Q: The target is a hemerythrin-like domain-containing protein from Polyporaceae.

Target sequence: MSLDIIEILKTDEDNIHDLYIRWKAAQTTDKIAIGNTLMREMFVHGDAKSISVYNSFEYNLGLKKDADMNRKVHDQIKQYILEADRAQPGSQEYDSAIKRAVDIFLQHSQAEDQQLRQAEKKLSVEESDKLARAFLKARRNASTNQLSPKKEFVSVKTPLPQV

Starting minibinder sequence: MSREVERRAKAALALAIDEYAAKHRGVAESGAMPKEELIELVYDLAAEEVLREFKAVGVSEESLREFLERVREYREMVAEVLLYE

Folding the sequences together gives this model.
């Protein structure tokens, strides 16, 4: 049984989209924790792709221009996340920065689907599995040190108590 | 389940597996539990949470259990990667 890089990326991006829907619907008490989670997940997703998917585009698939452009888009997303991080939660500045970061993220993810489908034609089952594993490892090891420390996060589900 | 509900359940399951794998990484690193048992535990915890949440919003328990069994092998592989790699 092999992992599939396309499914893994789509799942991570769907989770981020769901967080944004929850963020828009949330009352003020919950909005901060959801926003913290949304910022973290977008930040981590972009960094993980840069050292896994975009490295493969650049070095293995002959797609260096796509890789370079995609990294720049994630850098732009990061800049809006950092604007939100510097803003007061609940302010217009915070809301505008979050919305802008998510809008670019979702637009980019949609545009990237076409690149990924073309790249998939060049990947064996084994190569797709290896790339998915690299992405997941990169995601787990990504740093958010550029963001202010956060106390509260949410999940899609109620988390279990710590073991 | 509709295609849209299944897509959300798949995403919710992946996020739950990630959270429970992170919480159990110390057990994985120490070797306190056999590898296959820990993978199944992380999956079962994540799956039960998804089942509980989606039942609460009206999705059929039968449909959810069928979905969770259908994806089990693949999602246990995701849990293994998150715990040990």

A: Every structure and change in binding described here is computed, not measured.

Q: Is mutating the binder's glutamate 49 to aspartate and valine 78 to serine an upgrade?

A: No, it's a large predicted downgrade. Glu49 has no steady target contact, Val78 only grazes target Leu3 and Ile8, and the variant has no reliable pose. Both replacements favor helices less, which may matter, but the contacts don't explain the loss. The starting design remains the reference.

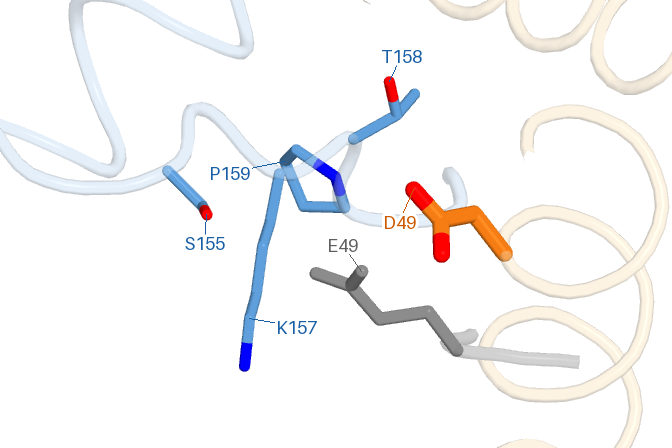
Glutamate 49 to aspartate near target Ser155 and Lys157, with the old side chain gray, the new one orange and target residues blue. The close-ups each come from a single predicted structure, whose polar contacts are dashed; some don't hold up in repeat predictions, and the text doesn't count them.

Q: What happens to affinity with leucine 15 to glutamine and glutamate 85 to isoleucine?

A: Predicted affinity falls sharply. The pose shifts, and position 15 trades packing on target Val156 for contact with Thr11 and hydrogen bonds to Asp12 and Asn15. Ile85 cannot keep glutamate's salt bridge to target Arg133, and binder Met77 leaves target Leu3. The new hydrogen bonds apparently don't compensate.

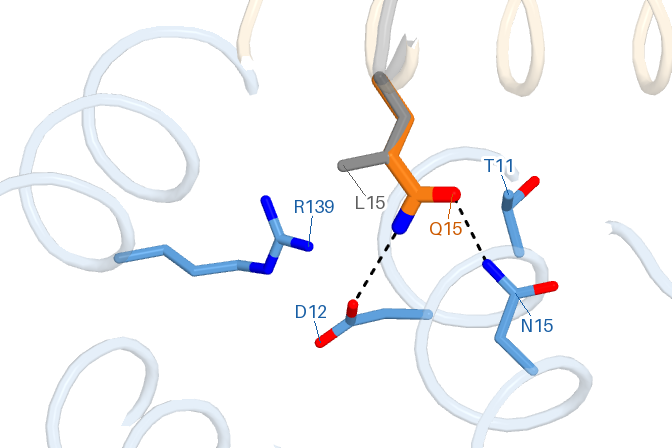
Leucine 15 to glutamine near target Thr11, Asp12 and Asn15, with the old binder overlaid on the new pose.

Q: Do lysine 10 to glutamate and glutamate 19 to leucine weaken or strengthen the grip?

A: They strengthen it greatly in the prediction, making this the reference. Neither original residue has a steady contact. Now Leu19 packs against target Ser155, while Glu10 sits near the like-charged target Glu7. The pose shifts: binder Arg8 gains a salt bridge to target Asp18 and packing on Leu160, and binder Ala11 meets target Asp14. That reseating may explain the gain, though neither mutation is isolated.

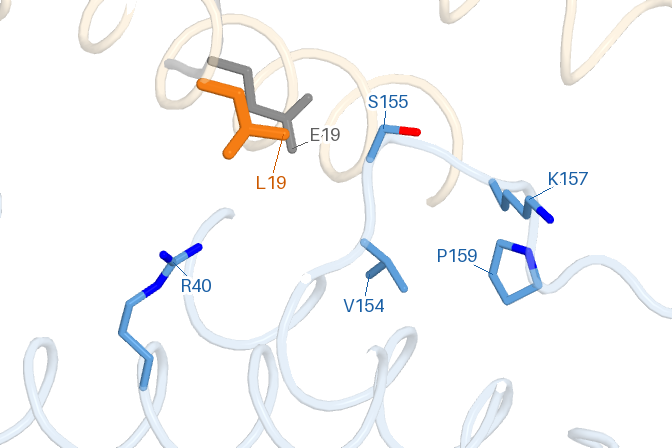
Glutamate 19 to leucine near target Val154, Ser155 and Lys157.

Q: With arginine 7 to histidine and glutamate 85 to aspartate, does the binder hold on as well?

A: No, it's predicted to hold less well. Arg7 lies near target Lys10 but forms a salt bridge with Asp14, whereas His7 has no steady contact. Asp85 loses the bridge to target Arg133, making a backbone hydrogen bond to Arg140 instead. Shortening either side chain could be responsible.

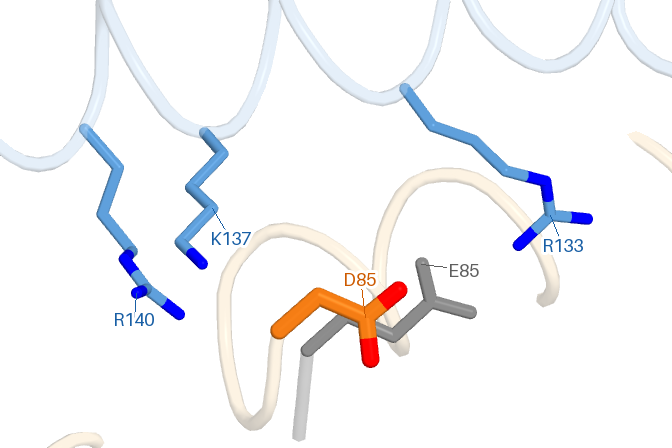
Glutamate 85 to aspartate near target Arg133, Lys137 and Arg140.

Q: Are phenylalanine 54 to asparagine and valine 59 to tyrosine an upgrade?

A: No, a steep computed downgrade. Phe54 packs on target Thr158 and Leu160. Asn54 keeps only Leu160, adding a hydrogen bond to its backbone. Val59 brushes Leu160, while Tyr59 packs there and on target Val163, and bonds to the Pro161 backbone. However, the binder's Arg7 salt bridge and its contacts with target Ser155 vanish. Losing the Phe54 ring may unsettle the fit.

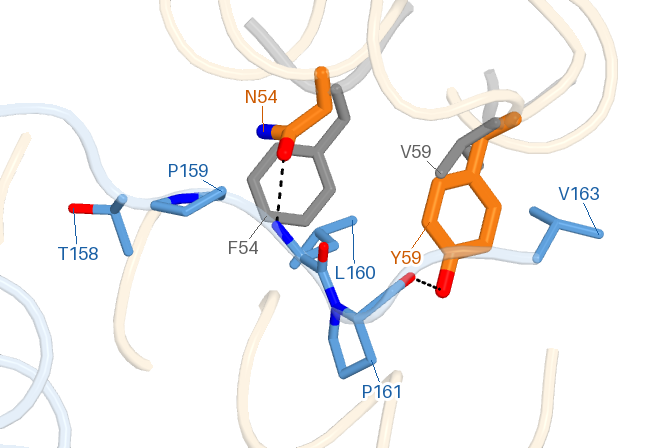
Phenylalanine 54 to asparagine and valine 59 to tyrosine near target Thr158, Leu160 and Val163, with the old binder overlaid on the new pose.

Q: How does affinity respond to methionine 77 to leucine and glutamate 85 to lysine?

A: It drops heavily in the prediction. In the reference, Met77 lies against target Met1, Ser2 and Leu3, and Glu85 pairs with Arg133. The variant has no dependable pose. Lysine could repel that arginine, and branched leucine may fit less well than flexible methionine.

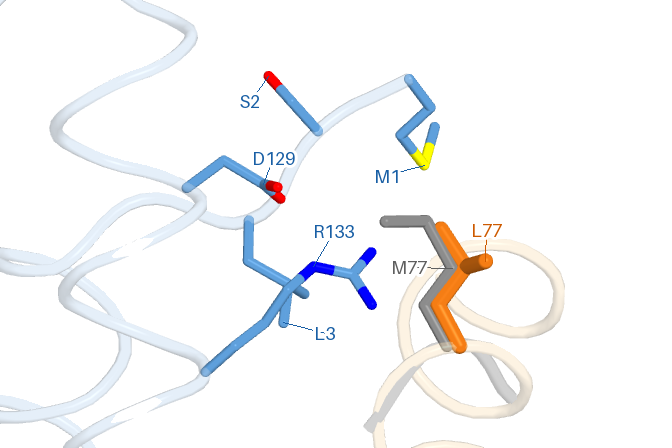
Methionine 77 to leucine near target Met1, Ser2 and Leu3, with the variant overlaid on the earlier pose.

Q: What do arginine 7 to methionine and glutamate 85 to tyrosine do to the grip?

A: They're predicted to weaken it greatly. Met7 touches target Asp14 but cannot form arginine's salt bridge. Tyr85 likewise replaces the bridge to target Arg133 with a backbone hydrogen bond to Arg140. Charge pairing seems to matter at one or both sites.

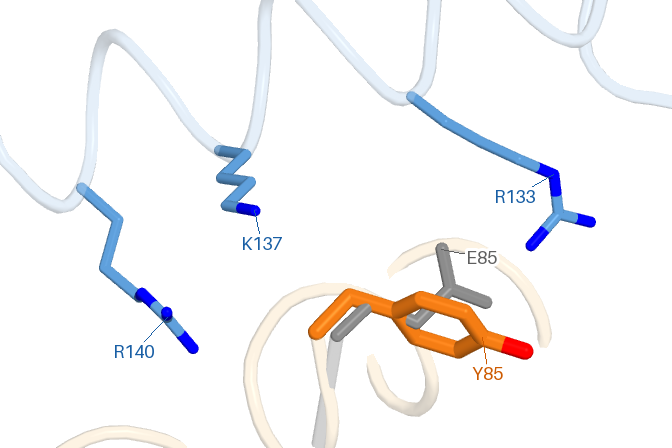
Glutamate 85 to tyrosine near target Arg133, Lys137 and Arg140.

Q: Does the variant with alanine 11 to serine and valine 57 to leucine hold on as well as the reference?

A: No, its modelled hold is weaker. Ala11 packs against target Asp14 and Asn15, while Ser11 keeps only Asn15. Val57 rests on target Thr158, whereas Leu57 merely skims Leu160. Binder Arg8 also loses its salt bridge. These modest substitutions seem to loosen a close fit.

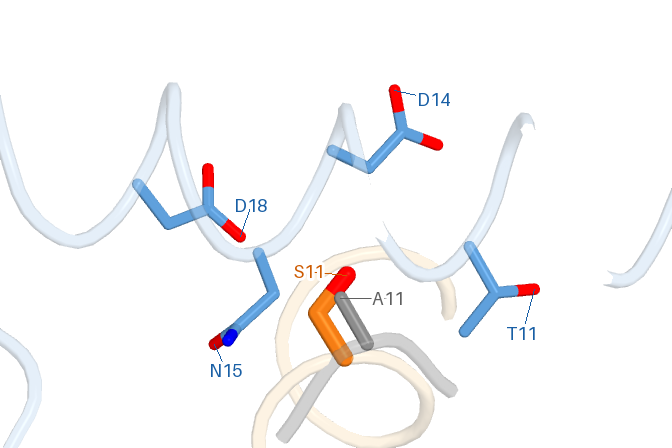
Alanine 11 to serine near target Asp14 and Asn15.

Q: Is alanine 16 to aspartate with valine 81 to phenylalanine an upgrade?

A: No, it's a major predicted downgrade. Ala16 lightly touches target Val156, and Asp16 has no steady contact. Phe81 keeps valine's packing on target Arg133 and Leu136 and adds Lys137, but loses the backbone hydrogen bond to Arg140. Contacts come and go elsewhere. The ring may be too bulky, or aspartate may destabilize the first helix.

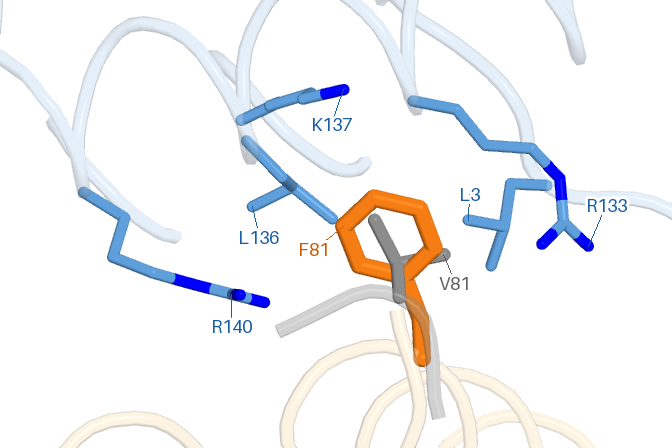
Valine 81 to phenylalanine near target Arg133, Leu136 and Lys137.

Q: What happens to affinity with glutamate 10 to lysine and leucine 15 to alanine?

A: Computed affinity rises, and this becomes the reference. Restoring Lys10 removes the like-charge pairing with target Glu7, leaving only light contact with Glu7 and Thr11. Ala15 just grazes target Asn15, where leucine packs. Binder Leu82 gains packing on target Arg140, though binder Arg75 loses a hydrogen bond to Thr11. Less repulsion, less bulk or both may help.

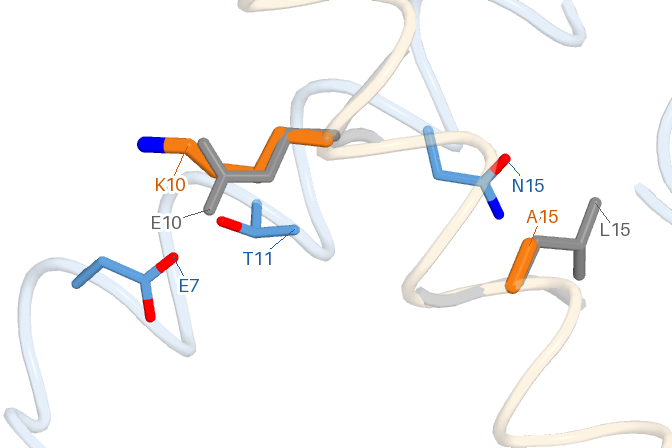
Glutamate 10 to lysine and leucine 15 to alanine near target Glu7, Thr11 and Asn15.

Q: Do glycine 26 to glutamate and glutamate 85 to aspartate loosen or tighten the grip?

A: Neither, the predicted grip is essentially unchanged, so the reference stays. Position 26 has no steady contact either way. Binder Leu82 loses its packing on target Arg140, but this time Asp85 keeps the Arg133 salt bridge. That casts suspicion on His7 in the earlier Asp85 variant, although the references differ.

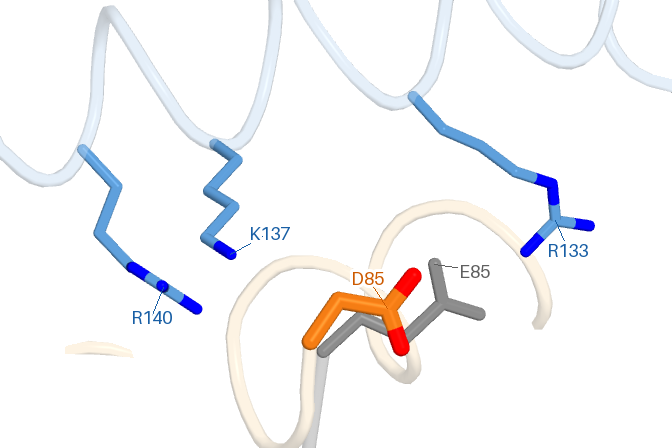
Glutamate 85 to aspartate beside target Arg133, Lys137 and Arg140.

Q: Does the binder hold on as well with valine 57 to methionine and glutamate 73 to tyrosine?

A: Yes, about as well in the model, so neither is kept. Position 57 moves from target Pro159 to Leu160 and Pro161, and Tyr73 packs on target Met1 as glutamate does. Binder Arg8 loses its bridge to target Asp18, suggesting that this pair is dispensable or compensated.

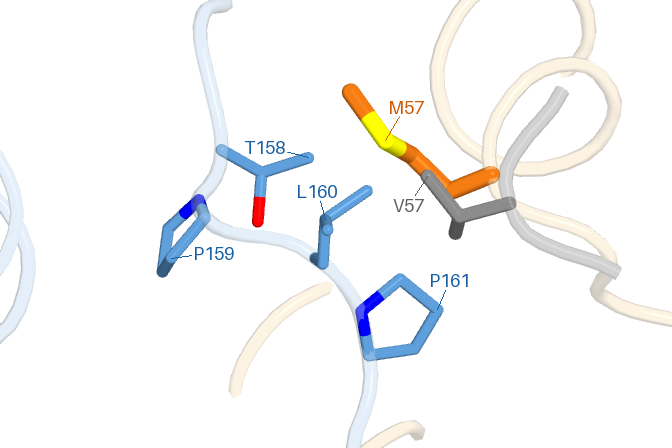
Valine 57 to methionine near target Pro159, Leu160 and Pro161.

Q: Are arginine 8 to lysine and tyrosine 74 to leucine an upgrade?

A: No, they're a severe predicted downgrade. Lys8 leaves target Asp18 and Leu160 for Pro161. Tyr74 packs on target Met1, Leu3, Glu7 and Ile8, and hydrogen bonds to Glu7 and the Asp4 backbone. Leu74 retains only Met1, and the pose shifts. Losing tyrosine's broad ring and hydroxyl is the likelier cause.

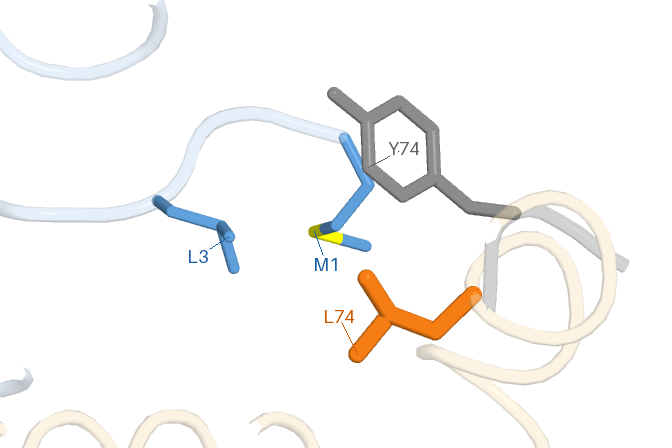
Tyrosine 74 to leucine near target Met1 and Leu3, with the old binder overlaid on the new pose.

Q: And what does affinity do with arginine 8 to lysine and glutamate 53 to leucine?

A: Predicted affinity holds steady, leaving the reference in place. Lys8 again exchanges the salt bridge for packing on target Pro161, and here it also bonds to the Pro159 backbone. Leu53 keeps glutamate's contact with target Val156 and adds Leu160. Unless that masks a cost, Leu74 probably drives the previous loss.

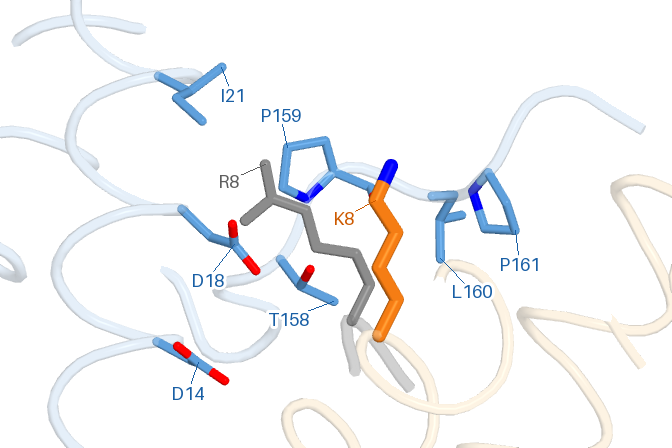
Arginine 8 to lysine near target Asp18, Pro159 and Pro161.

Q: Do arginine 8 to proline and methionine 77 to phenylalanine weaken or strengthen the grip?

A: They weaken the modelled grip substantially. Pro8 gives up target Asp18 and Leu160, scarcely reaching Thr158 and Pro159, and binder Ala11 loses its packing. Phe77 keeps methionine's partners, target Met1, Ser2 and Leu3. Proline plausibly distorts the first helix, though phenylalanine's bulk could contribute.

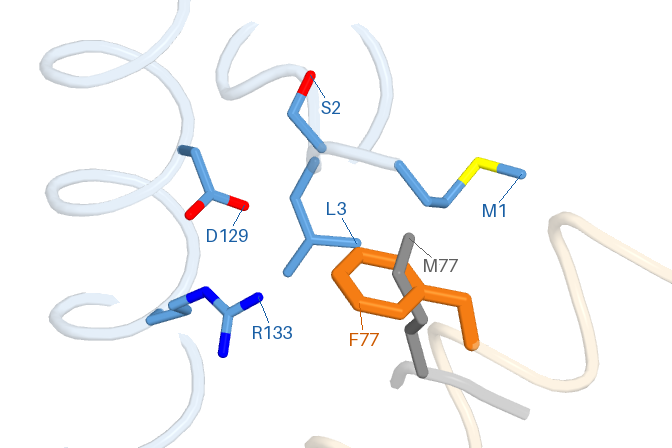
Methionine 77 to phenylalanine near target Met1, Ser2 and Leu3.

Q: With phenylalanine 54 to tryptophan and valine 78 to asparagine, does it still hold on as well?

A: No, it's predicted to hold far less well. In the reference, Phe54 packs on target Pro159 and Val78 on Leu136, but the variant has no trustworthy pose. Tryptophan may crowd the site, while asparagine, like serine earlier, puts a polar group at 78 where a nonpolar one seems to fit.

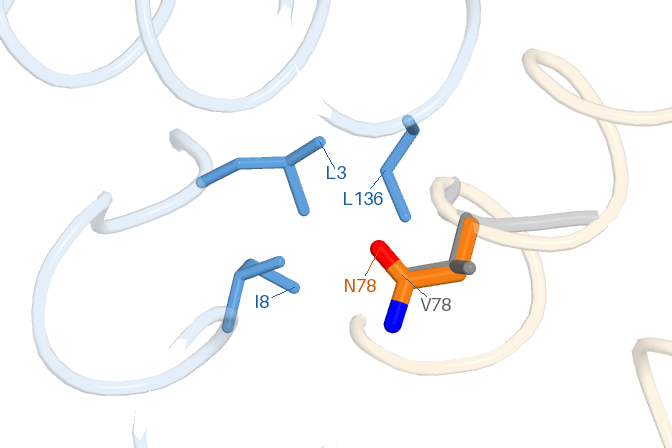
Valine 78 to asparagine near target Leu3, Ile8 and Leu136, with the variant overlaid on the earlier pose.

Q: Is arginine 8 to leucine with glutamate 49 to threonine an upgrade?

A: No, it's a predicted sideways move, and the reference stands. Leu8 replaces the salt bridge and target Leu160 contact with packing on Asp18 and Pro159. Thr49 still packs on target Val156 but loses glutamate's hydrogen bonds to Ser155 and the Val156 backbone. Packing appears to suffice here.

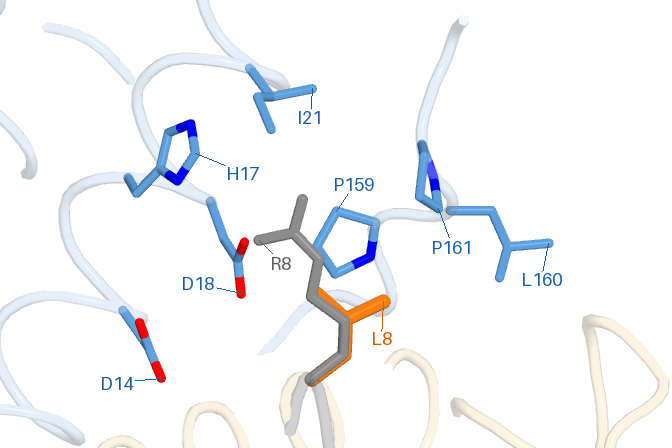
Arginine 8 to leucine near target Asp18, Pro159 and Leu160.

Q: What happens to affinity with arginine 8 to isoleucine and glutamate 49 to methionine?

A: Computed affinity stays level, so neither is carried forward. Ile8 has no salt bridge but packs on target Asp18, Pro159 and Leu160. Met49 keeps the target Val156 contact without the hydrogen bonds, and binder Ala16 now packs there too. Again, nonpolar contact seems to substitute for polar pairing.

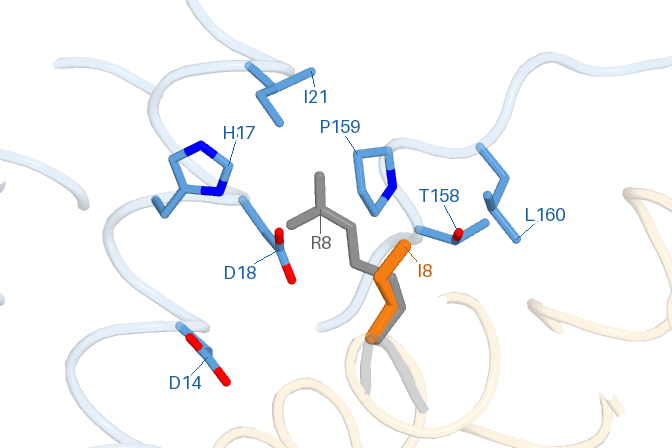
Arginine 8 to isoleucine near target Asp18, Pro159 and Leu160.

Q: Which design is best overall?

A: The one combining glutamate 19 to leucine with leucine 15 to alanine, with Lys10 restored. Its predicted binding is far better than the start's, and its modelled interface is confident. Neither mutated residue is a main contact in that model, so they may act through how the binder seats.

Its sequence: MSREVERRAKAALAAAIDLYAAKHRGVAESGAMPKEELIELVYDLAAEEVLREFKAVGVSEESLREFLERVREYREMVAEVLLYE

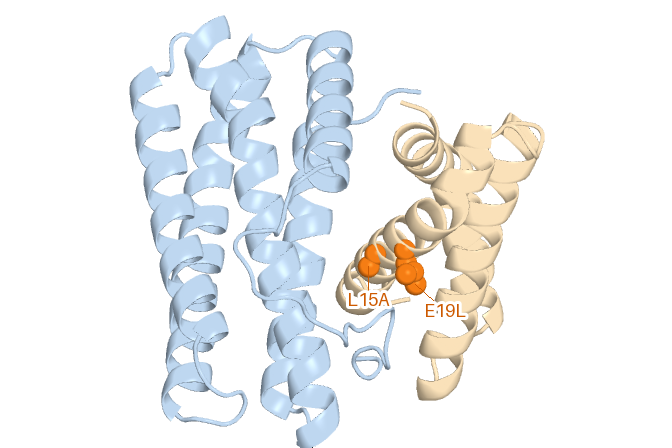
The final complex, with the target pale blue, the binder pale orange and side chains that differ from the start as orange spheres.

Q: What does this target want from a binder?

A: The mutations come in pairs, so single-position lessons are inferences. On the binder's third helix, the predictions favor tyrosine at 74 and methionine at 77 against the target's N-terminus, and compact nonpolar valines at 78 and 81 against target Leu136. Just beyond, they favor an acid at 85 for target Arg133.

On the first helix, they favor arginine at 7 for target Asp14 and Asp18, alanine at 11 and 15 near target Asn15, leucine at 19, and probably no acid at 10 beside target Glu7. On the second, they favor phenylalanine at 54 against the loop around target Pro159. Binder positions 8, 49, 53 and 73 accept some uncharged replacements without predicted gain.

The predictions argue against proline at 8, aspartate at 16, polar residues at 78, larger rings at 54 or 81, and losing Tyr74 or the charges at 7 and 85.